Side-chain changes in a nanobody against a VWFA domain-containing protein

A glutamate on a helix of the target, a VWFA domain-containing protein, stood out in this site: the starting nanobody surrounded it with side chains from CDR1 and CDR2 and hydrogen-bonded to it through the CDR2 backbone. All structures and binding effects described here were computed, not measured.

Target sequence: MDLLVVVDGVTDYGAWRKVFDEDEGERAKFADSMEAGPLDNDKVAIVAYGVDMEAMGAFMGTPEFAERTSSIQTGVNLYNLEALSQ

Starting nanobody: QVQLVESGGGMVQPGGSLRLSCAASGFTFNILAMSWVRRAPGKGPEWVSDILIRSGETYYADSVKGRFTISRDNAKNTLYLQMNSLKPEDTALYYCVKNFIVDGIFAQSWGQGTQVTVSS

Computed backbone of the complex, before any changes:
């Protein structure tokens, strides 16, 4: 599954990006690729391809993930990406 | 409402075994995975194990690999944790956790927990 992920409450992108980069090995277990960039209003966009939704849910559901991320973000919103056919 | 009820906890000697159960009912959400999480006295929560709902794949924290086995009975909609070779360090309140998506938002539901005490 391909996803757009919108991360809320990212007031320090540098700090957020460091945690994101440290998790690359874990993300490679459930996604083919992820690219992330900052948005306005303290948000980050992640474009994720080839996501195993169950494995991602298990990873994001750990208390260790919450501990690493609780000071650098406040929410995660998931949207399905589908290529336009026209 | 809370749809998760844990049971099977108790007191056991080191080296003993216990089997935890989590009865799950009324699932109307897109469930991704079920987990066991434990909270030792005076410590924060610690992830123990996952089972992925559609694939059935299982994952374990290093501290429990080879000793604990997560499984699910699809017919009964019940999650299990078989705990063998228990150590005093395994003493904790064990929670069953449901990981799911509702309206594009990742969410969790936690049970009330079942106590496991490993001591002589």
């Amino acid at each position: 599954m391909d996803l757009l992920v919108v991360v809320d409450g990212v007031t320090d992108y540098g700090a957020w990006r460091k945690v994101f980069d440290e998790d690359e090995g874990e993300r490679a277990k459930f996604a083919d690729s992820m690219e992330a960039g900052p948005l306005d209003n303290d948000k980050v966009a992640i474009v994720a391809y080839g996501v195993d939704m169950e494995a991602m849910g298990a990873f994001m559901g750990t208390p260790e993930f919450a501990e690493r991320t609780s000071s650098i973000q406040t929410g995660v919103n998931l949207y399905n990406l589908e290529a336009l056919s026209q | 409402q809370v749809q998760l009820v844990e049971s099977g906890g108790g007191m056991v000697q080191p080296g003993g075994s216990l089997r935890l159960s989590c009865a799950a009912s009324g699932f109307t959400f897109n469930i991704l995975a079920m987990s066991w999480v434990r909270r030792a006295p005076g410590k924060g929560p610690e992830w123990v194990s996952d089972i992925l709902i559609r694939s059935g794949e299982t994952y374990y924290a290093d501290s429990v690999k080879g000793r604990f086995t997560i499984s699910r009975d699809n017919a009964k909609n019940t999650l299990y944790l078989q705990m063998n070779s228990l150590k005093p360090e395994d003493t904790a309140l064990y929670y069953c956790v449901k990981n799911f998506i509702v309206d594009g938002i990742f969410a969790q539901s936690w049970g009330q927990g079942t106590q496991v005490t490993v001591s002589s």

Numbering runs sequentially along each chain, not by an antibody scheme. The glutamate was target E54, in a largely helical stretch running to E64. The binder's framework covered target P63, and CDR3 reached the target strand from V76 to Y79. Each design was compared with its parent sequence, the best one at that point.

After I105R, the binder was predicted to hold the target more tightly than the starting sequence did. The CDR3 isoleucine had only grazed target V76 and N77, whereas arginine hydrogen-bonded to N77. A long polar side chain seemed better suited to this strand, and the change was kept.

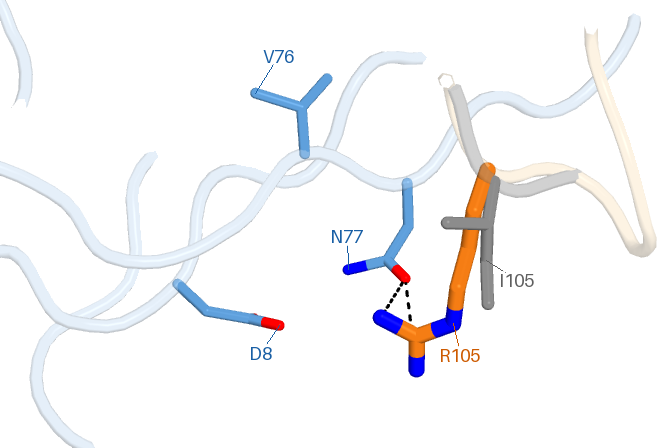
I105R beside target D8, V76 and N77, with the old side chain gray, the new one orange and target residues blue. These views use one predicted model apiece and draw its polar contacts as dashes; a bond that most other predictions lack is treated as absent in the text.

The modelled interaction benefited from G104S. Serine preserved the glycine's main-chain hydrogen bond with target L78 and added packing against target Y79. Nearby, binder R105 gained a salt bridge to target D8, and binder F106 paired its backbone with that of target V76. Replacing a flexible glycine may have settled CDR3 along the strand. The parent sequence now carried I105R and G104S.

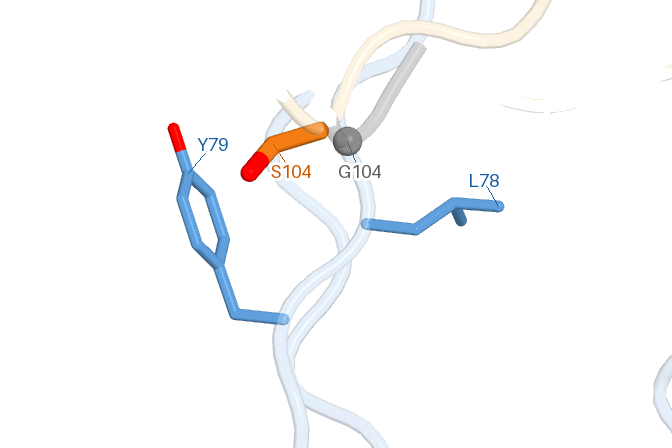
G104S with target L78 and Y79.

With L32R, the design ranked far below the parent sequence in predicted binding. The CDR1 leucine had rested against target M53, E54 and G57, and the arginine variant could not be placed reliably. A long, charged side chain probably fitted this close-packed patch poorly, despite the neighboring glutamate.

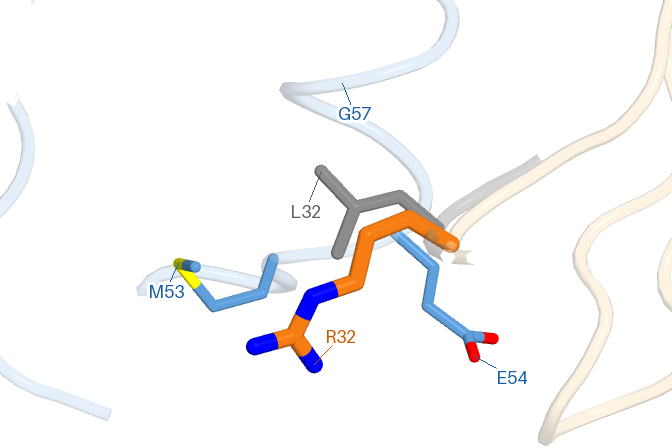
L32R laid onto the parent's pose, with target M53, E54 and G57.

The binder with R105S was a much weaker computed hit than the parent sequence. Serine hydrogen-bonded to target N77, but the salt bridge to target D8 was gone. So were the packing of binder S104 on target Y79 and the backbone bond between binder F106 and target V76, suggesting that arginine helped hold the neighboring loop residues in place.

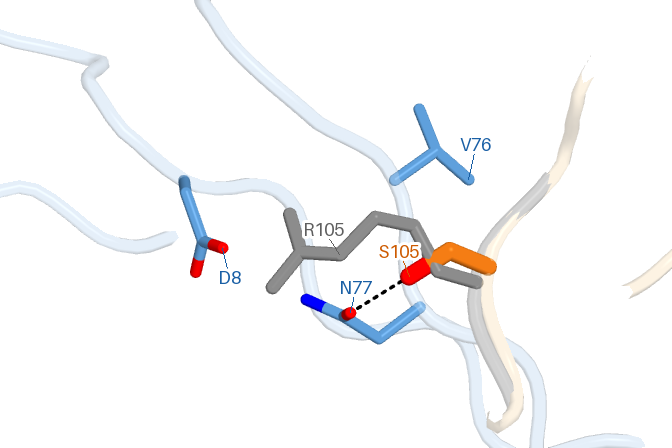
R105S with target D8, V76 and N77.

After L32F, the predicted grip on the target was far looser than that of the parent sequence. No dependable pose emerged to show what became of leucine's contacts with target M53, E54 and G57. Phenylalanine is also hydrophobic, so the likelier problem was the size or shape of its rigid ring.

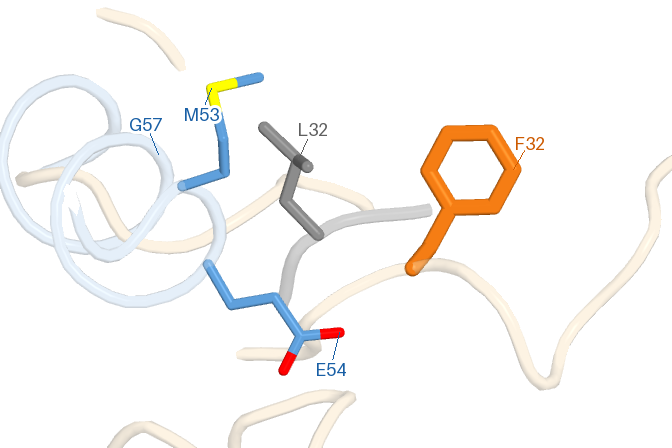
L32F overlaid on the parent's pose, beside target M53, E54 and G57.

The computed interaction suffered badly with L32I. Isoleucine still touched target G57 but lost leucine's packing on target M53 and E54. The two side chains are isomers, so this pointed to shape: isoleucine branches next to the backbone and apparently could not cover the same stretch of helix.

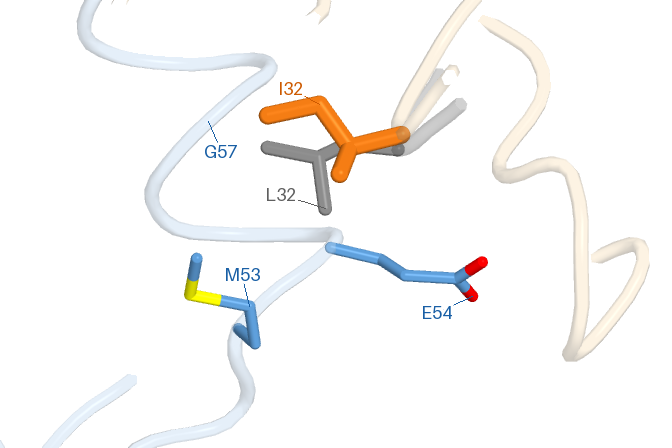
L32I with target M53, E54 and G57.

With N99K, the binder was expected to rank below the parent sequence. The CDR3 asparagine had made only glancing contact with target G57 and G61. Lysine packed against target A58 and G61 and hydrogen-bonded to the A58 backbone, but binder Q108 lost its bond to the G61 backbone. That loss, or the cost of partly burying a charge, may have outweighed the added contacts.

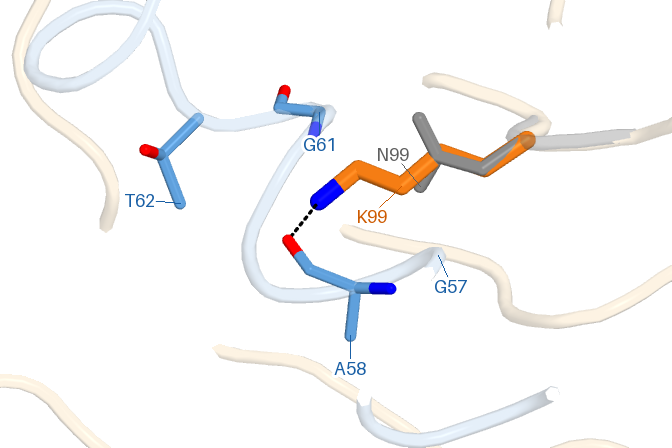
N99K with target G57, A58, G61 and T62.

R105N gave a far weaker predicted hit than the parent sequence. Asparagine merely brushed target V76 and N77 and could not replace the salt bridge to target D8. As with serine, binder S104 lost its contact with target Y79, and binder F106 its backbone bond with target V76. Polarity alone seemed insufficient without arginine's reach or charge.

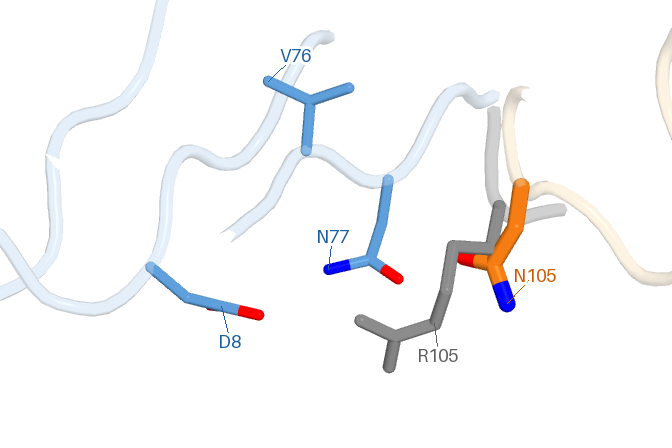
R105N with target D8, V76 and N77.

After N99L, the modelled binder held on much more loosely than the parent sequence. Asparagine had scarcely met target G57 and G61, yet a leucine of similar size left the complex without a trustworthy pose. Those light contacts did not explain so large an effect, though the amide may have helped support CDR3.

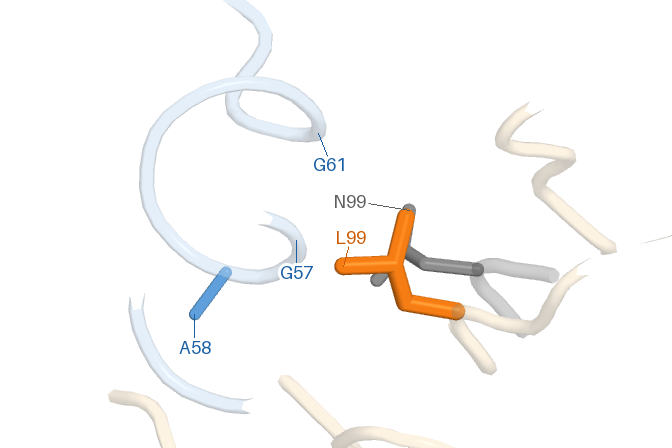
N99L with target G57, A58 and G61.

The predicted interaction between the target and the L32N variant suffered greatly. Where leucine had packed against target M53, E54 and G57, asparagine yielded no convincing arrangement. It branches at the same carbon as leucine but is polar, which suggested that the patch needed a nonpolar surface as well as a matching outline.

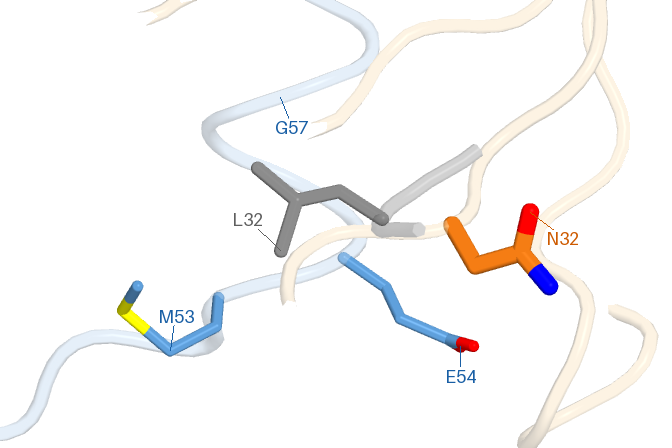
N32 of the L32N variant with target M53, E54 and G57.

With L32Y, computed binding fell far below that of the parent sequence. The variant's placement was too uncertain to assign contacts. Like phenylalanine, tyrosine was probably too bulky for the space leucine occupied against target M53, E54 and G57.

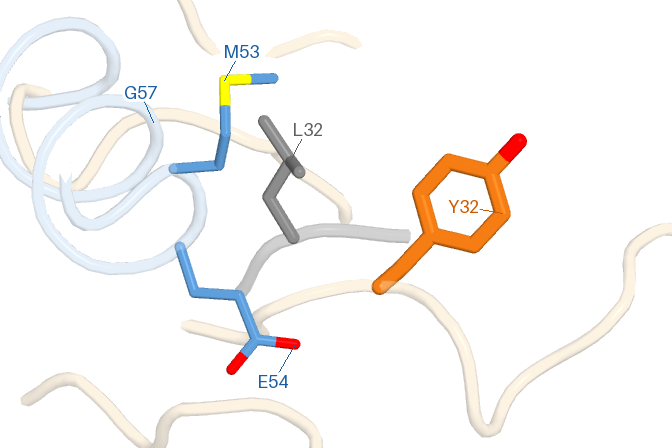
L32Y laid onto the parent's pose, near target M53, E54 and G57.

The binder with Q108Y came out as a much weaker predicted hit than the parent sequence. This CDR3 glutamine had lain against target G61 and hydrogen-bonded to its backbone, while the tyrosine variant had no reliable pose. A stiff ring presumably could not reproduce the flexible amide's approach to the main chain.

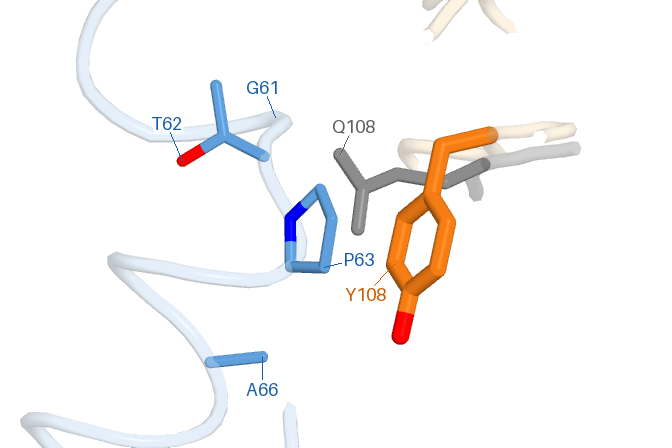
Q108Y with target G61, T62, P63 and A66.

After D50I, the binder was expected to hold the target far more loosely than the parent sequence did. The CDR2 aspartate had sat against target A58. Isoleucine might seem a natural partner for alanine, but no well-defined complex resulted. The A58 contact alone did not account for this.

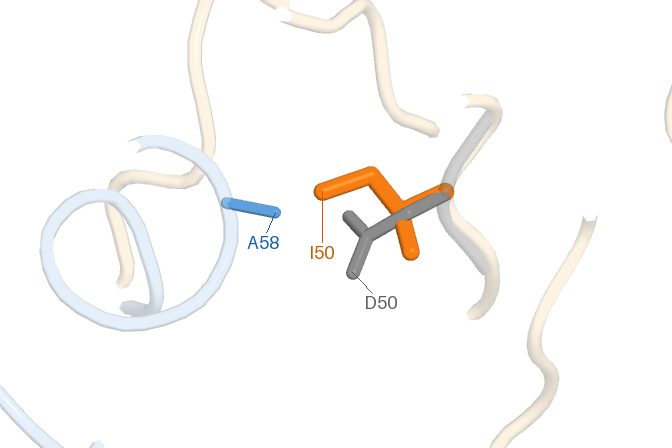
D50I superimposed on the parent's pose, with target A58.

The modelled interaction suffered heavily from L52G. The CDR2 leucine had covered target E54 and A55, and without it the binder's position was uncertain. Glycine removed the packing side chain and may also have loosened the loop whose backbone bonded to target E54. The parent sequence still carried only I105R and G104S.

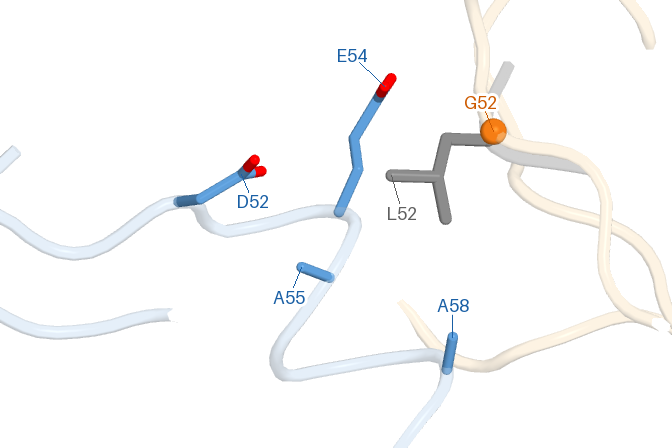
L52G laid onto the parent's pose, with target D52, E54, A55 and A58.

With I31D, the design ranked above the parent sequence in predicted binding. Both isoleucine and aspartate at this CDR1 position only skimmed target E54, so the contacts did not explain the gain. An indirect effect on the loop carrying binder L32 was possible. The change was carried forward.

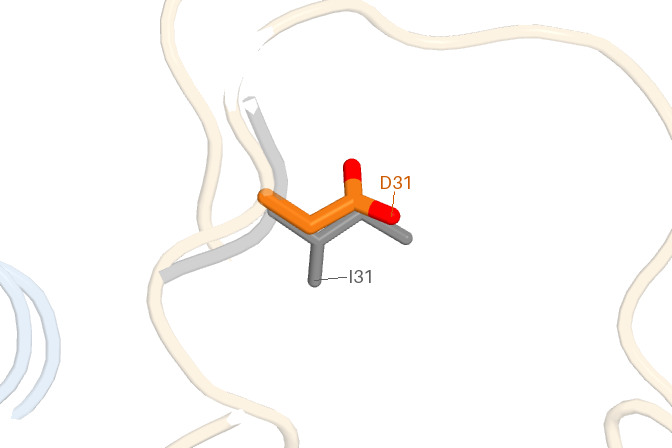
I31D, with no target residue close enough to be drawn.

The binder with R54K was a computed hit comparable to the parent sequence. Lysine, like arginine, packed against target E54 and hydrogen-bonded to it through the binder's backbone. A main-chain bond and a long, basic side chain were common to both, which probably explained the tolerance. The parent sequence kept its arginine.

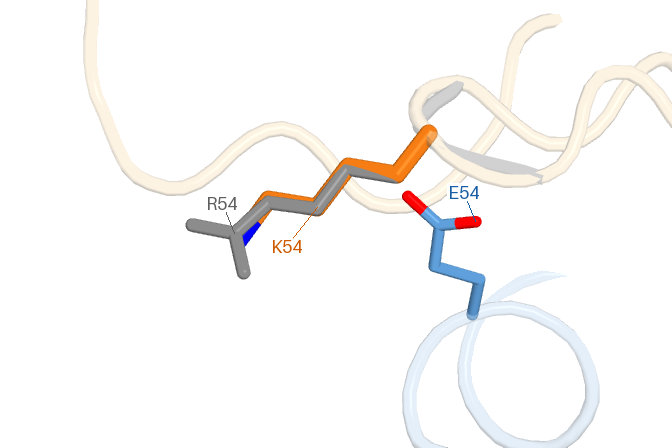
Binder change R54K with target E54.

The best design overall combined I31D, G104S and I105R. It ranked far above the start in predicted binding, and its interface was modelled with confidence.

Final nanobody: QVQLVESGGGMVQPGGSLRLSCAASGFTFNDLAMSWVRRAPGKGPEWVSDILIRSGETYYADSVKGRFTISRDNAKNTLYLQMNSLKPEDTALYYCVKNFIVDSRFAQSWGQGTQVTVSS

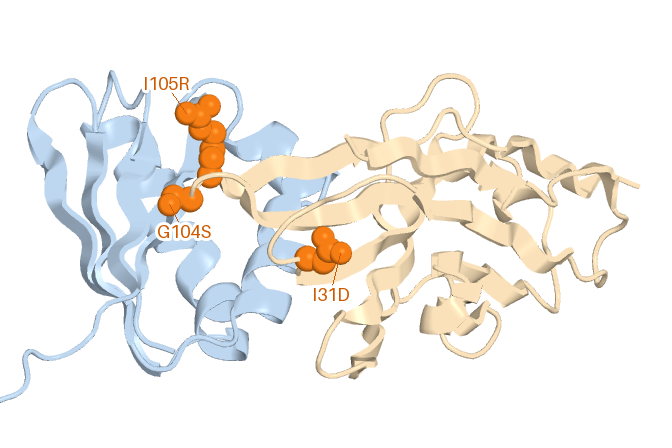
The whole final complex, with the target pale blue, the binder pale orange and side chains that differ from the start as orange spheres.

Along the target's helical stretch, the predictions favored closely fitting leucines: binder L32 against target M53, E54 and G57, and binder L52 against target E54 and A55. The backbone of binder residues 53 to 55 bonded to target E54, and either arginine or lysine served at binder position 54. Polar residues were preferred at binder D50, N99 and Q108, the last bonding to the backbone of target G61. Binder A33 on target A58, V37, P45 and W47 around target P63, I101 on target L78, and F106 on target G57, M60 and G61 also carried the interface, but were never varied.

Along the target strand, the predictions favored backbone pairing through binder S104 and F106, with arginine between them. That arginine's salt bridge to target D8 appeared in an intermediate design but not among the final contacts, so the preference was firmer than its explanation. At the edge of the site, aspartate was favored over isoleucine at binder position 31. The changes to avoid in the binder were aromatic, polar, charged or beta-branched replacements for L32, short polar residues at 105, glycine at 52 or 104, isoleucine at 50, leucine or lysine at 99, and tyrosine at 108.